The target was a bacterial DUF4376 domain-containing protein.

Target sequence: MSHVWTVQALDYAVSSGGKTNVVGTVHWRATKTQGDDIVEVYGTVGLADPGDTFIEWAKVTQADAIAWAKAALGSDEVTRLEASLDAQLTEKITPTTGSGRPWAA

Starting nanobody, numbered sequentially along the chain: EVQLVESGGGLVQAGGSLRLSCAASGRTSSTNIMGWFRQAPGKERTFVARIFVLVDNTYYADSVKGRFTISRDNAKNTVYLQMNSLKPEDTAIYYCAATSSARGFTDADYWGQGTQVTVSS

The predicted pose of the binder on its target:
Amino acid sequence: MSHVWTVQALDYAVSSGGKTNVVGTVHWRATKTQGDDIVEVYGTVGLADPGDTFIEWAKVTQADAIAWAKAALGSDEVTRLEASLDAQLTEKITPTTGSGRPWAA
Amino acid sequence: EVQLVESGGGLVQAGGSLRLSCAASGRTSSTNIMGWFRQAPGKERTFVARIFVLVDNTYYADSVKGRFTISRDNAKNTVYLQMNSLKPEDTAIYYCAATSSARGFTDADYWGQGTQVTVSS
């Protein structure tokens, strides 16, 4: 089982530093799945200036944005997020707690 | 602090191949991007290629696309530059670089000593 990262949206500045449509924020999501059980975490991260590796808007791929997001979060935070998904999935598959309203049955 | 040590440079005939290695040591967990620059005699240092440490995402200068391939082995903290179809204009000192930046590579935090690549015609 692996963690799957996706990008839900990119926010961009229309003009920045002489460049057009410069991505500044990544709306990321990470999921882990086993059978029908899916757990997820999501958030946003701001990006530093692209410098000499600028990719024009039309050529930005999801793989590019995931790379930016993971680098901006840093390896420790990526590890913590993925461990949180692991723990959430374990609890979902083999619950140790529960919640509900017995009168609504 | 991160130390970078390049190897694999040398003399090669045009059309030949070389593989450069860059071994990183020290506090390598603080680096997000590694890659290569090169400097020909009398010219400015220019970008060649970079790769992210956490994912296999690469970016190449136009002059090397299709001929050079950057790769990494995180278990060894090593980045490679496979250089194929070499041309005399690829002659330069090749520098390994690393940065903690999440996207930019222009002002890398750490630099290696450089390794000479000479392509004869």

All structures and binding effects described here were predicted, and none was measured.

## Variant 1

Valine in place of the nanobody's Phe52 and aspartate in place of Val55, both in CDR2, greatly lowered predicted affinity. Phe52 had lain against Ala67, Trp68 and Ala71 of a target helix, with Val55 against Ala67 and Lys70. The variant could not be placed reliably, perhaps because it removed a ring and brought a charge to this largely nonpolar patch.

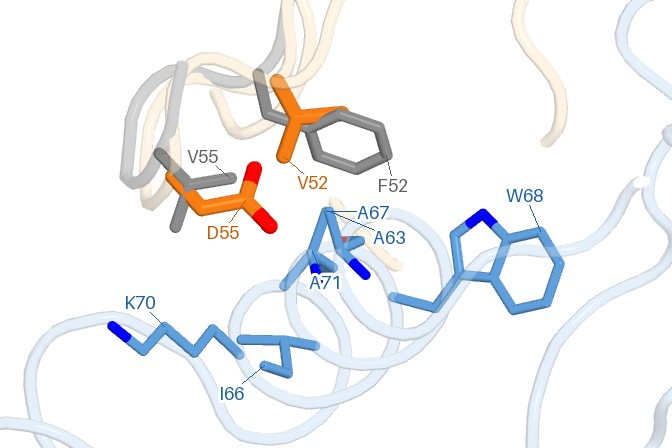
Val52 and Asp55 (new side chains orange, old gray) overlaid on the earlier pose, near target Ala67, Trp68 and Lys70 (blue). Here and below, any dashes link polar atoms that lie close in one sampled model; the text follows the consensus of the predictions, so the two can differ.

## Variant 2

Predicted binding improved with tyrosine in place of Phe52, histidine in place of Asn57 and aspartate in place of Thr106. Tyr52 kept the same helix contacts, while His57 retained a hydrogen bond to target Asp64 and extended its packing to Ala63. In CDR3, Asp106 still bonded to the backbone of target Asp52, despite their like charges. The binder's Tyr59 gained hydrogen bonds to target Asp64 and Trp68, and its Arg50 met target Thr53. A closer CDR2 fit may explain the gain, and this variant became the baseline.

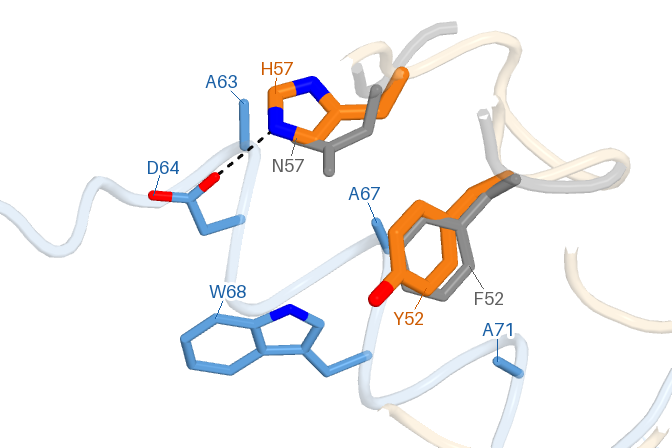
Tyr52 and His57 in place of phenylalanine and asparagine, with target Ala63, Asp64, Ala67, Trp68 and Ala71.

## Variant 3

Threonine in place of Arg50, histidine in place of Tyr52 and aspartate in place of Tyr59 gave a much poorer predicted binder. No dependable model of the complex emerged. The two tyrosines had together covered target Ile55, Ala67, Trp68 and Ala71, a surface that smaller polar residues probably suited badly.

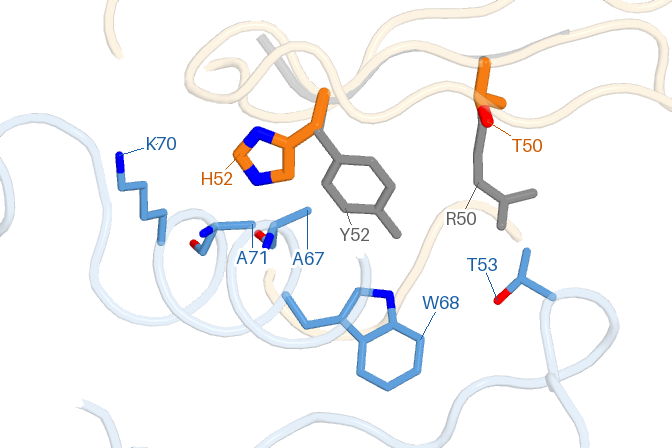
The His52 and Thr50 substitutions superimposed on the earlier pose, near target Thr53, Ala67 and Trp68.

## Variant 4

With asparagine in place of Leu54, leucine in place of Arg103 and lysine in place of Asp106, predicted affinity was far lower. Leu54 had rested on target Lys70 and Ser75. Arg103 had lain along target Leu47, Pro50 and Trp68 while hydrogen-bonding to the backbone of Val23 and Ala48. A leucine side chain cannot make such bonds, but with three changes and an uncertain pose, the cause remained unresolved.

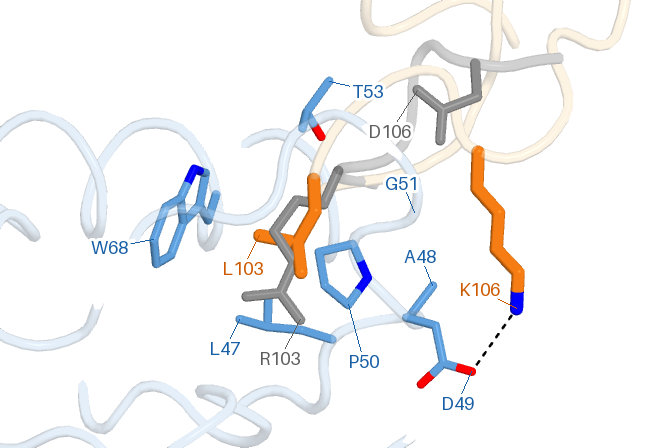
The Leu103 and Lys106 substitutions, with target Leu47 to Gly51, Thr53 and Trp68.

## Variant 5

Histidine in place of Asn32 and serine in place of Asp106 were predicted to weaken binding. In CDR1, His32 touched target Ala71, Gly74 and Ser75 but lacked asparagine's hydrogen bond to the Ala71 backbone. Ser106 likewise stayed against target Asp52 without bonding to its backbone. The added packing apparently did not repay the lost bonds.

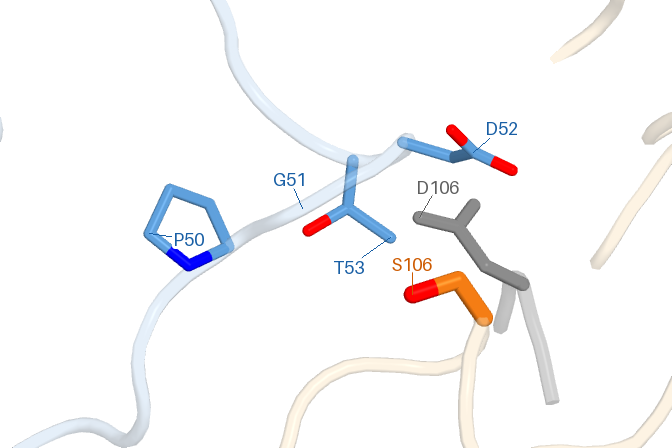
Serine in place of Asp106, beside target Pro50 to Thr53.

## Variant 6

Predicted binding was sharply reduced by lysine in place of Arg50, methionine in place of Tyr59 and aspartate in place of Gly104. Lys50 bonded to target Thr53 and Asp104 met Pro50. Methionine, having no hydroxyl, kept the contact with target Ile55 but not the hydrogen bonds to Asp64 and Trp68, and the binder's Tyr52 lost its contact with Ala71. These losses along the target helix plausibly outweighed the new loop contacts.

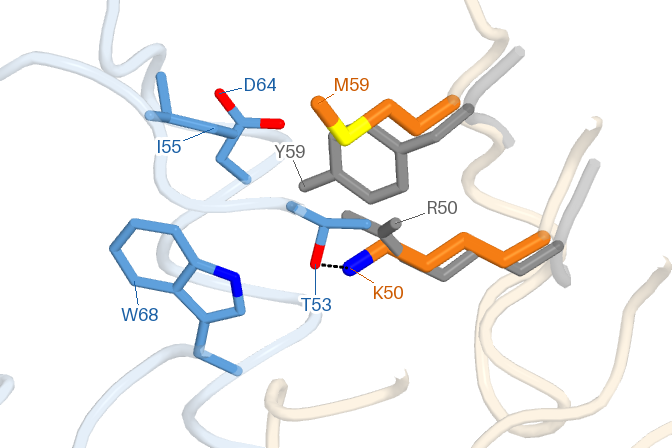
The Met59 and Lys50 substitutions, with target Thr53, Ile55, Asp64 and Trp68.

## Variant 7

A variant with serine in place of Arg50, tryptophan in place of Val55 and asparagine in place of Asp106 was a poorer predicted binder. Ser50 fell short of target Thr53, and Asn106 bonded to the backbone of Asp49 and Gly51 instead of Asp52. Trp55 lay on target Lys70 and Ala71, where its bulk may have displaced its neighbours, since the binder's Asn32, Tyr52 and Leu54 each lost a helix interaction.

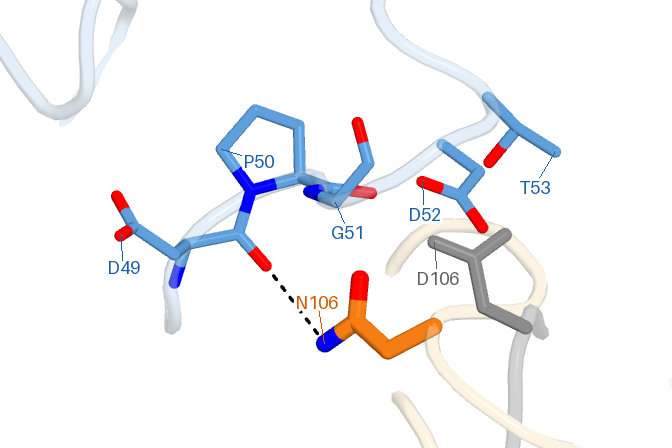
Asparagine in place of Asp106, alongside target Asp49 to Thr53.

## Variant 8

Histidine in place of Arg50 and tryptophan in place of Arg103 left predicted affinity much lower. Trp103 spread over target Val23, Leu47 to Pro50 and Trp68, keeping the backbone bond to Ala48 but not that to Val23. His50 made no lasting contact, and Asp106 no longer rested on target Asp52. The broad, rigid ring may have filled its site at the expense of nearby interactions.

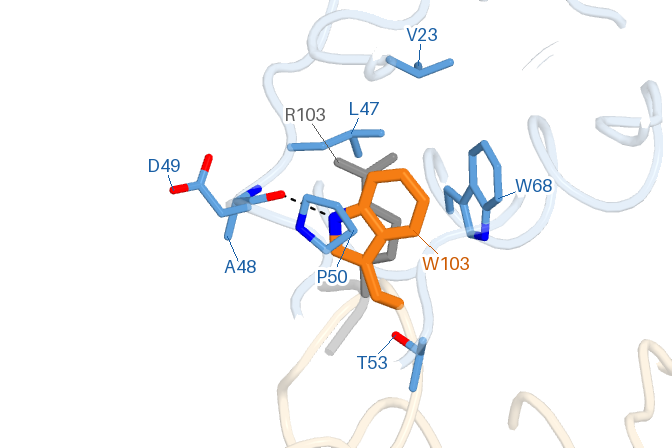
Tryptophan in place of Arg103, among target Val23, Leu47, Ala48, Pro50 and Trp68.

## Variant 9

Alanine in place of Val55 and proline in place of Arg103 were predicted to strengthen binding. Ala55 touched target Ala67 but no longer Lys70, and neighbouring Leu54 gained target Gly74. Pro103 gave up arginine's hydrogen bonds yet still covered target Leu47, Pro50 and Trp68, suggesting that compact nonpolar packing could suffice there. Neither substitution could be credited alone, and both entered the baseline.

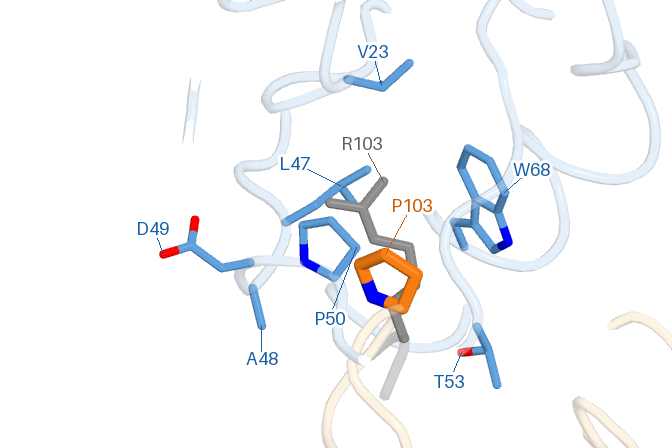
Proline in place of Arg103, with target Leu47, Ala48, Pro50 and Trp68.

## Variant 10

Restoring phenylalanine in place of Tyr52, asparagine in place of His57 and threonine in place of Asp106 greatly reduced predicted binding. Phe52 covered the same helix residues, but Asn57 lost target Ala63, and Thr106 bonded to the backbone of Gly51 instead of Asp52. The binder's Arg50 left target Thr53, and its Tyr59 no longer bonded to Asp64. As in variant 2, these positions seemed to act partly through their neighbours.

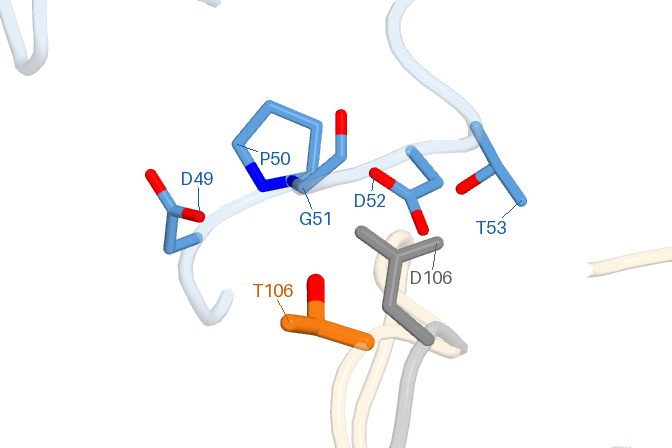
Threonine in place of Asp106, next to target Asp49 to Thr53.

## Variant 11

Predicted affinity was far lower with valine in place of Ser29, tyrosine in place of Leu54 and leucine in place of Tyr59. Ser29 had only grazed target Ser75, whereas Leu54 had fitted against Lys70, Gly74 and Ser75, and Tyr59 had bonded to Asp64 and Trp68. The latter two substitutions were thus likelier causes, although no trustworthy pose was available to check this.

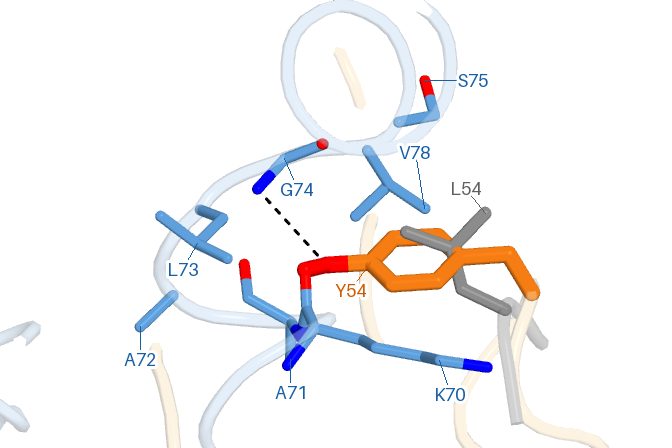
Tyrosine in place of Leu54, near target Lys70 to Ser75 and Val78.

## Variant 12

Asparagine in place of His57 and tyrosine in place of Pro103 produced a much poorer predicted binder. Asn57 bonded to the backbone of target Ala63 instead of to Asp64, and its packing narrowed to Ala67. Tyr103 kept proline's partners and added a backbone bond to target Thr53. The looser hold on the helix may have mattered, but the contacts did not explain so large a loss.

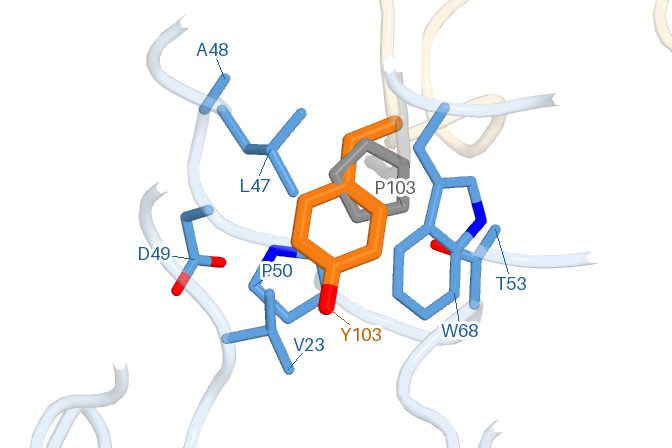
Tyrosine in place of Pro103, with target Leu47, Ala48, Pro50, Thr53 and Trp68.

## Variant 13

Glycine in place of both Tyr59 and Ala102 was predicted to weaken binding severely. Tyr59 had engaged target Ile55, Asp64 and Trp68, while Ala102 had touched Ala71 and shared a backbone hydrogen bond with Ala48. Neither glycine held a persistent contact, and the binder's Asn32 lost its bond to target Ala71. Removing the tyrosine's ring and hydroxyl was probably costly.

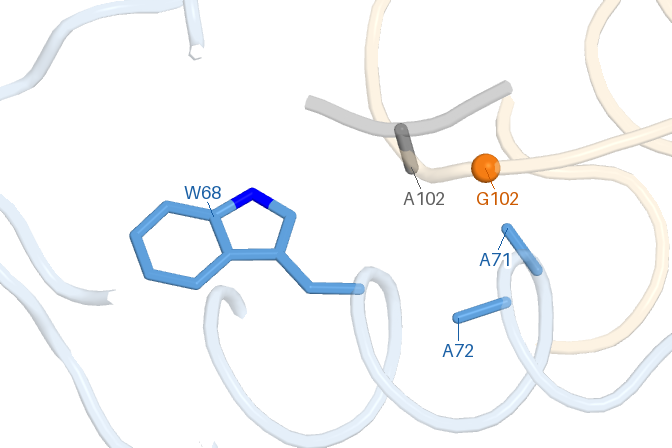
Glycine in place of Ala102, facing target Trp68, Ala71 and Ala72.

## Variant 14

With glycine in place of Ala102 and arginine in place of Pro103, predicted affinity was higher. Gly102 only brushed target Ala71 and Ala72, but Arg103 recovered its bonds to target Val23, Ala48 and Thr53. The backbones of the binder's Phe105 and Asp106 now bonded to target Asp52, although Asp106 gave up its bond to that residue's backbone. Glycine's flexibility may have helped CDR3 settle, and its acceptance here implicated the loss of Tyr59 in variant 13. Both substitutions joined the baseline.

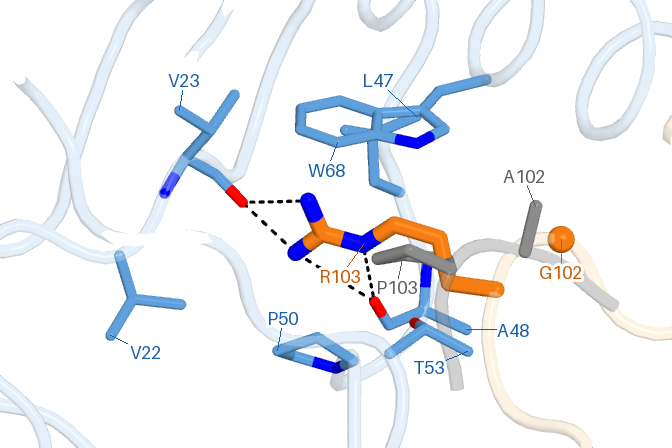
The Arg103 and Gly102 substitutions, with target Val23, Leu47, Ala48, Pro50, Thr53 and Trp68.

## Variant 15

Predicted binding was essentially unchanged by arginine in place of Phe105 and proline in place of Ala108. The pose shifted, and Arg105 bonded to the backbone of target Val23 and Ala48 while lying on Leu47 and Pro50. Arg103 in turn surrendered Val23 and Leu47, and position 108 remained without a stable contact. One arginine seemed largely to replace the other, and the baseline was retained.

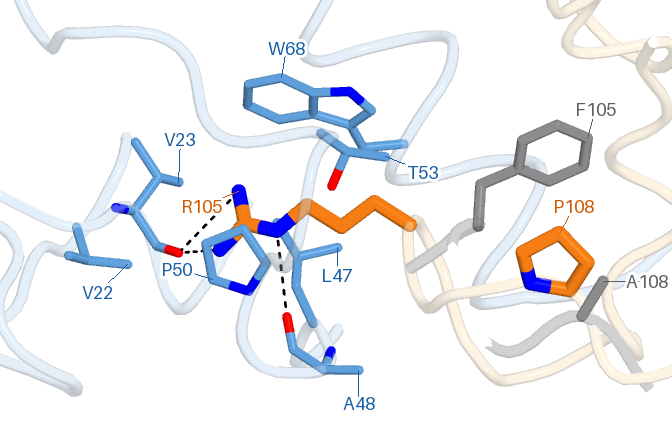
The Arg105 and Pro108 substitutions, with the old binder overlaid on the new pose, near target Val23, Leu47, Ala48 and Pro50.

## Variant 16

Methionine in place of Tyr59 and tyrosine in place of Asp106 lowered predicted affinity steeply. Met59 touched target Ile55 and Asp64 without tyrosine's hydrogen bond, and Tyr106 left Asp52 to skim Asp49 and Gly51. The binder's Asn32, Arg103 and Phe105 also each lost a hydrogen bond. New helix contacts elsewhere apparently could not offset this thinner polar network.

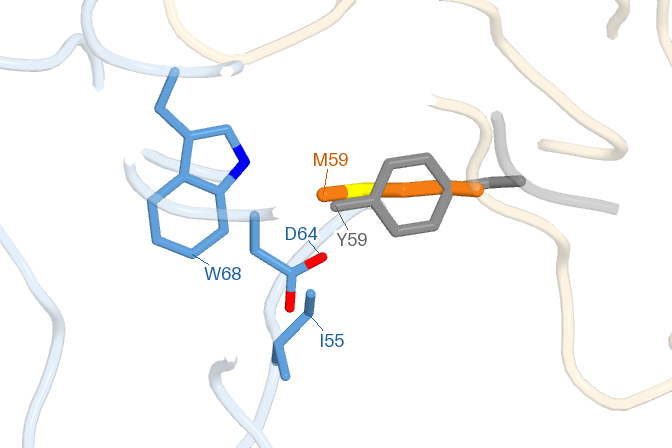
Methionine in place of Tyr59, beside target Ile55, Asp64 and Trp68.

## Variant 17

Tryptophan in place of Tyr52 and lysine in place of Leu54 made the nanobody a far poorer predicted binder. Both original residues had lain along the target helix, and the variant had no well-defined pose. Tryptophan may have been too large for the surface at target Ala67, Trp68 and Ala71, and lysine may have been repelled by target Lys70.

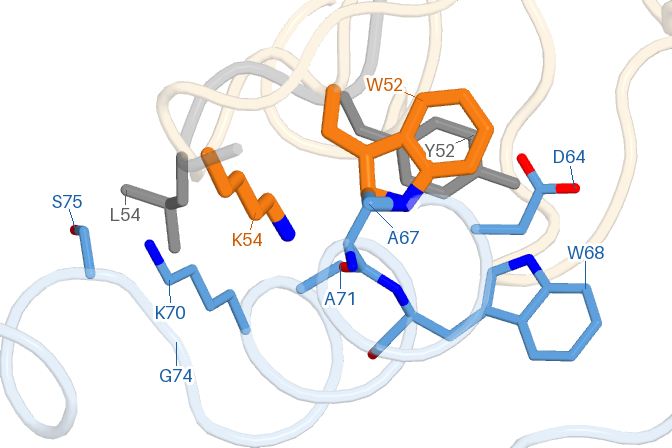
The Trp52 and Lys54 substitutions, with target Ala67, Trp68, Lys70, Ala71 and Ser75.

## Variant 18

Predicted binding was reduced with valine in place of Asn32, tyrosine in place of His57 and arginine in place of Asp106. Tyr57 preserved histidine's interactions, and Arg106 exchanged target Asp52 for a salt bridge with Asp49. Val32, however, could not bond to the backbone of target Ala71, and the binder's Tyr59 lost its bond to Asp64. Pairing opposite charges seemingly did not compensate.

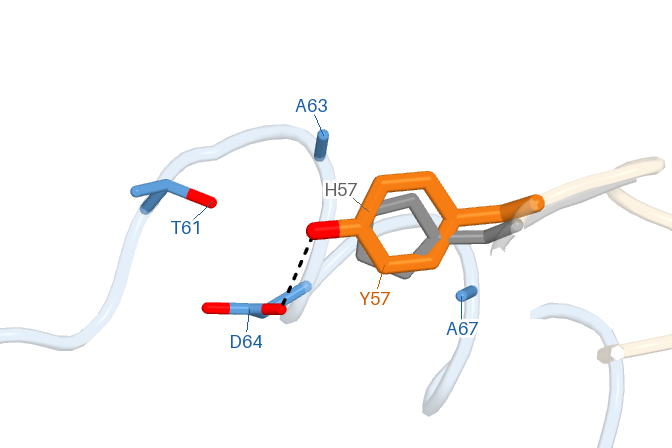
Tyrosine in place of His57, near target Thr61, Ala63, Asp64 and Ala67.

## Variant 19

Tryptophan in place of Leu54 and tyrosine in place of Arg103 were predicted to weaken binding greatly. Trp54 kept target Ser75 but lost Lys70 and Gly74. Tyr103 retained the nonpolar contacts without arginine's hydrogen bonds, and the CDR3 backbone let go of target Asp52. Either ring may have fitted less well than the aliphatic chain it replaced.

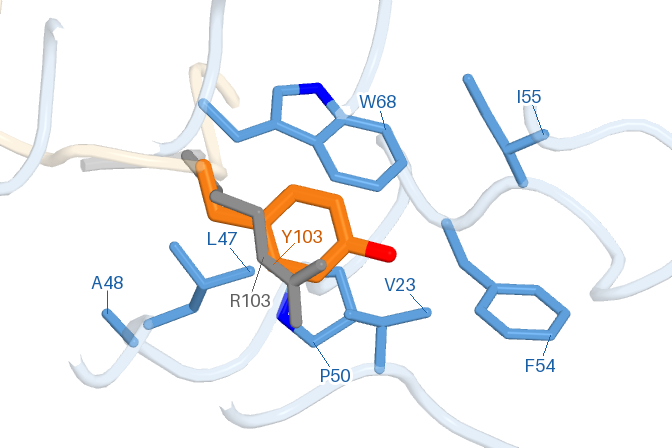
Tyrosine in place of Arg103, among target Val23, Leu47, Ala48, Pro50 and Trp68.

## The resulting design

Variant 14 was the best design overall, with far higher predicted affinity than the starting nanobody, from which it differed by Tyr52, Ala55, His57, Gly102 and Asp106.

Final sequence: EVQLVESGGGLVQAGGSLRLSCAASGRTSSTNIMGWFRQAPGKERTFVARIYVLADHTYYADSVKGRFTISRDNAKNTVYLQMNSLKPEDTAIYYCAATSSGRGFDDADYWGQGTQVTVSS

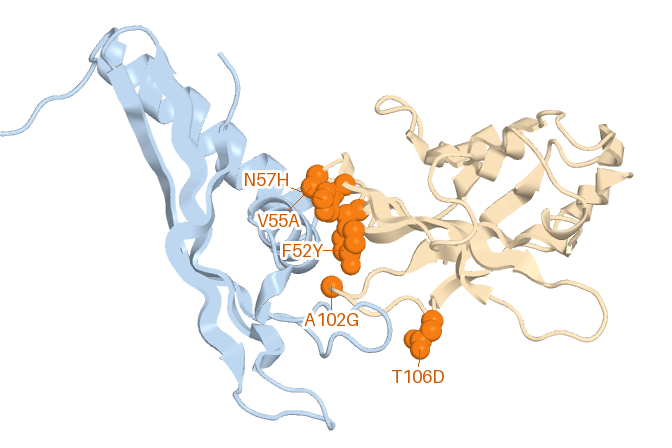
The final complex, with the target pale blue, the binder pale orange and side chains that differ from the start as orange spheres.

Because substitutions always came in groups, preferences at single positions remain inferences. Against the target helix, the predictions favored tyrosine at binder position 52 over Ala67, Trp68 and Ala71, leucine at 54, and a small nonpolar residue at 55. Hydrogen bonds framed this packing, from the binder's Asn32 to the Ala71 backbone and from its His57 and Tyr59 to Asp64. Every variant that replaced Tyr59 was a much poorer predicted binder.

Against the target loop, the predictions favored arginine at binder position 103, preceded by glycine, to cover Leu47, Pro50 and Trp68 and reach the backbone of Val23 and Ala48, although proline was also accommodated. They further favored keeping Arg50 by target Thr53 and Asp106 by target Asp52, despite the like charges of the latter pair. They disfavored designs that removed the rings at 52 or 59, added charge at 54 or 55, or placed bulky aromatic side chains at 54, 55 or 103.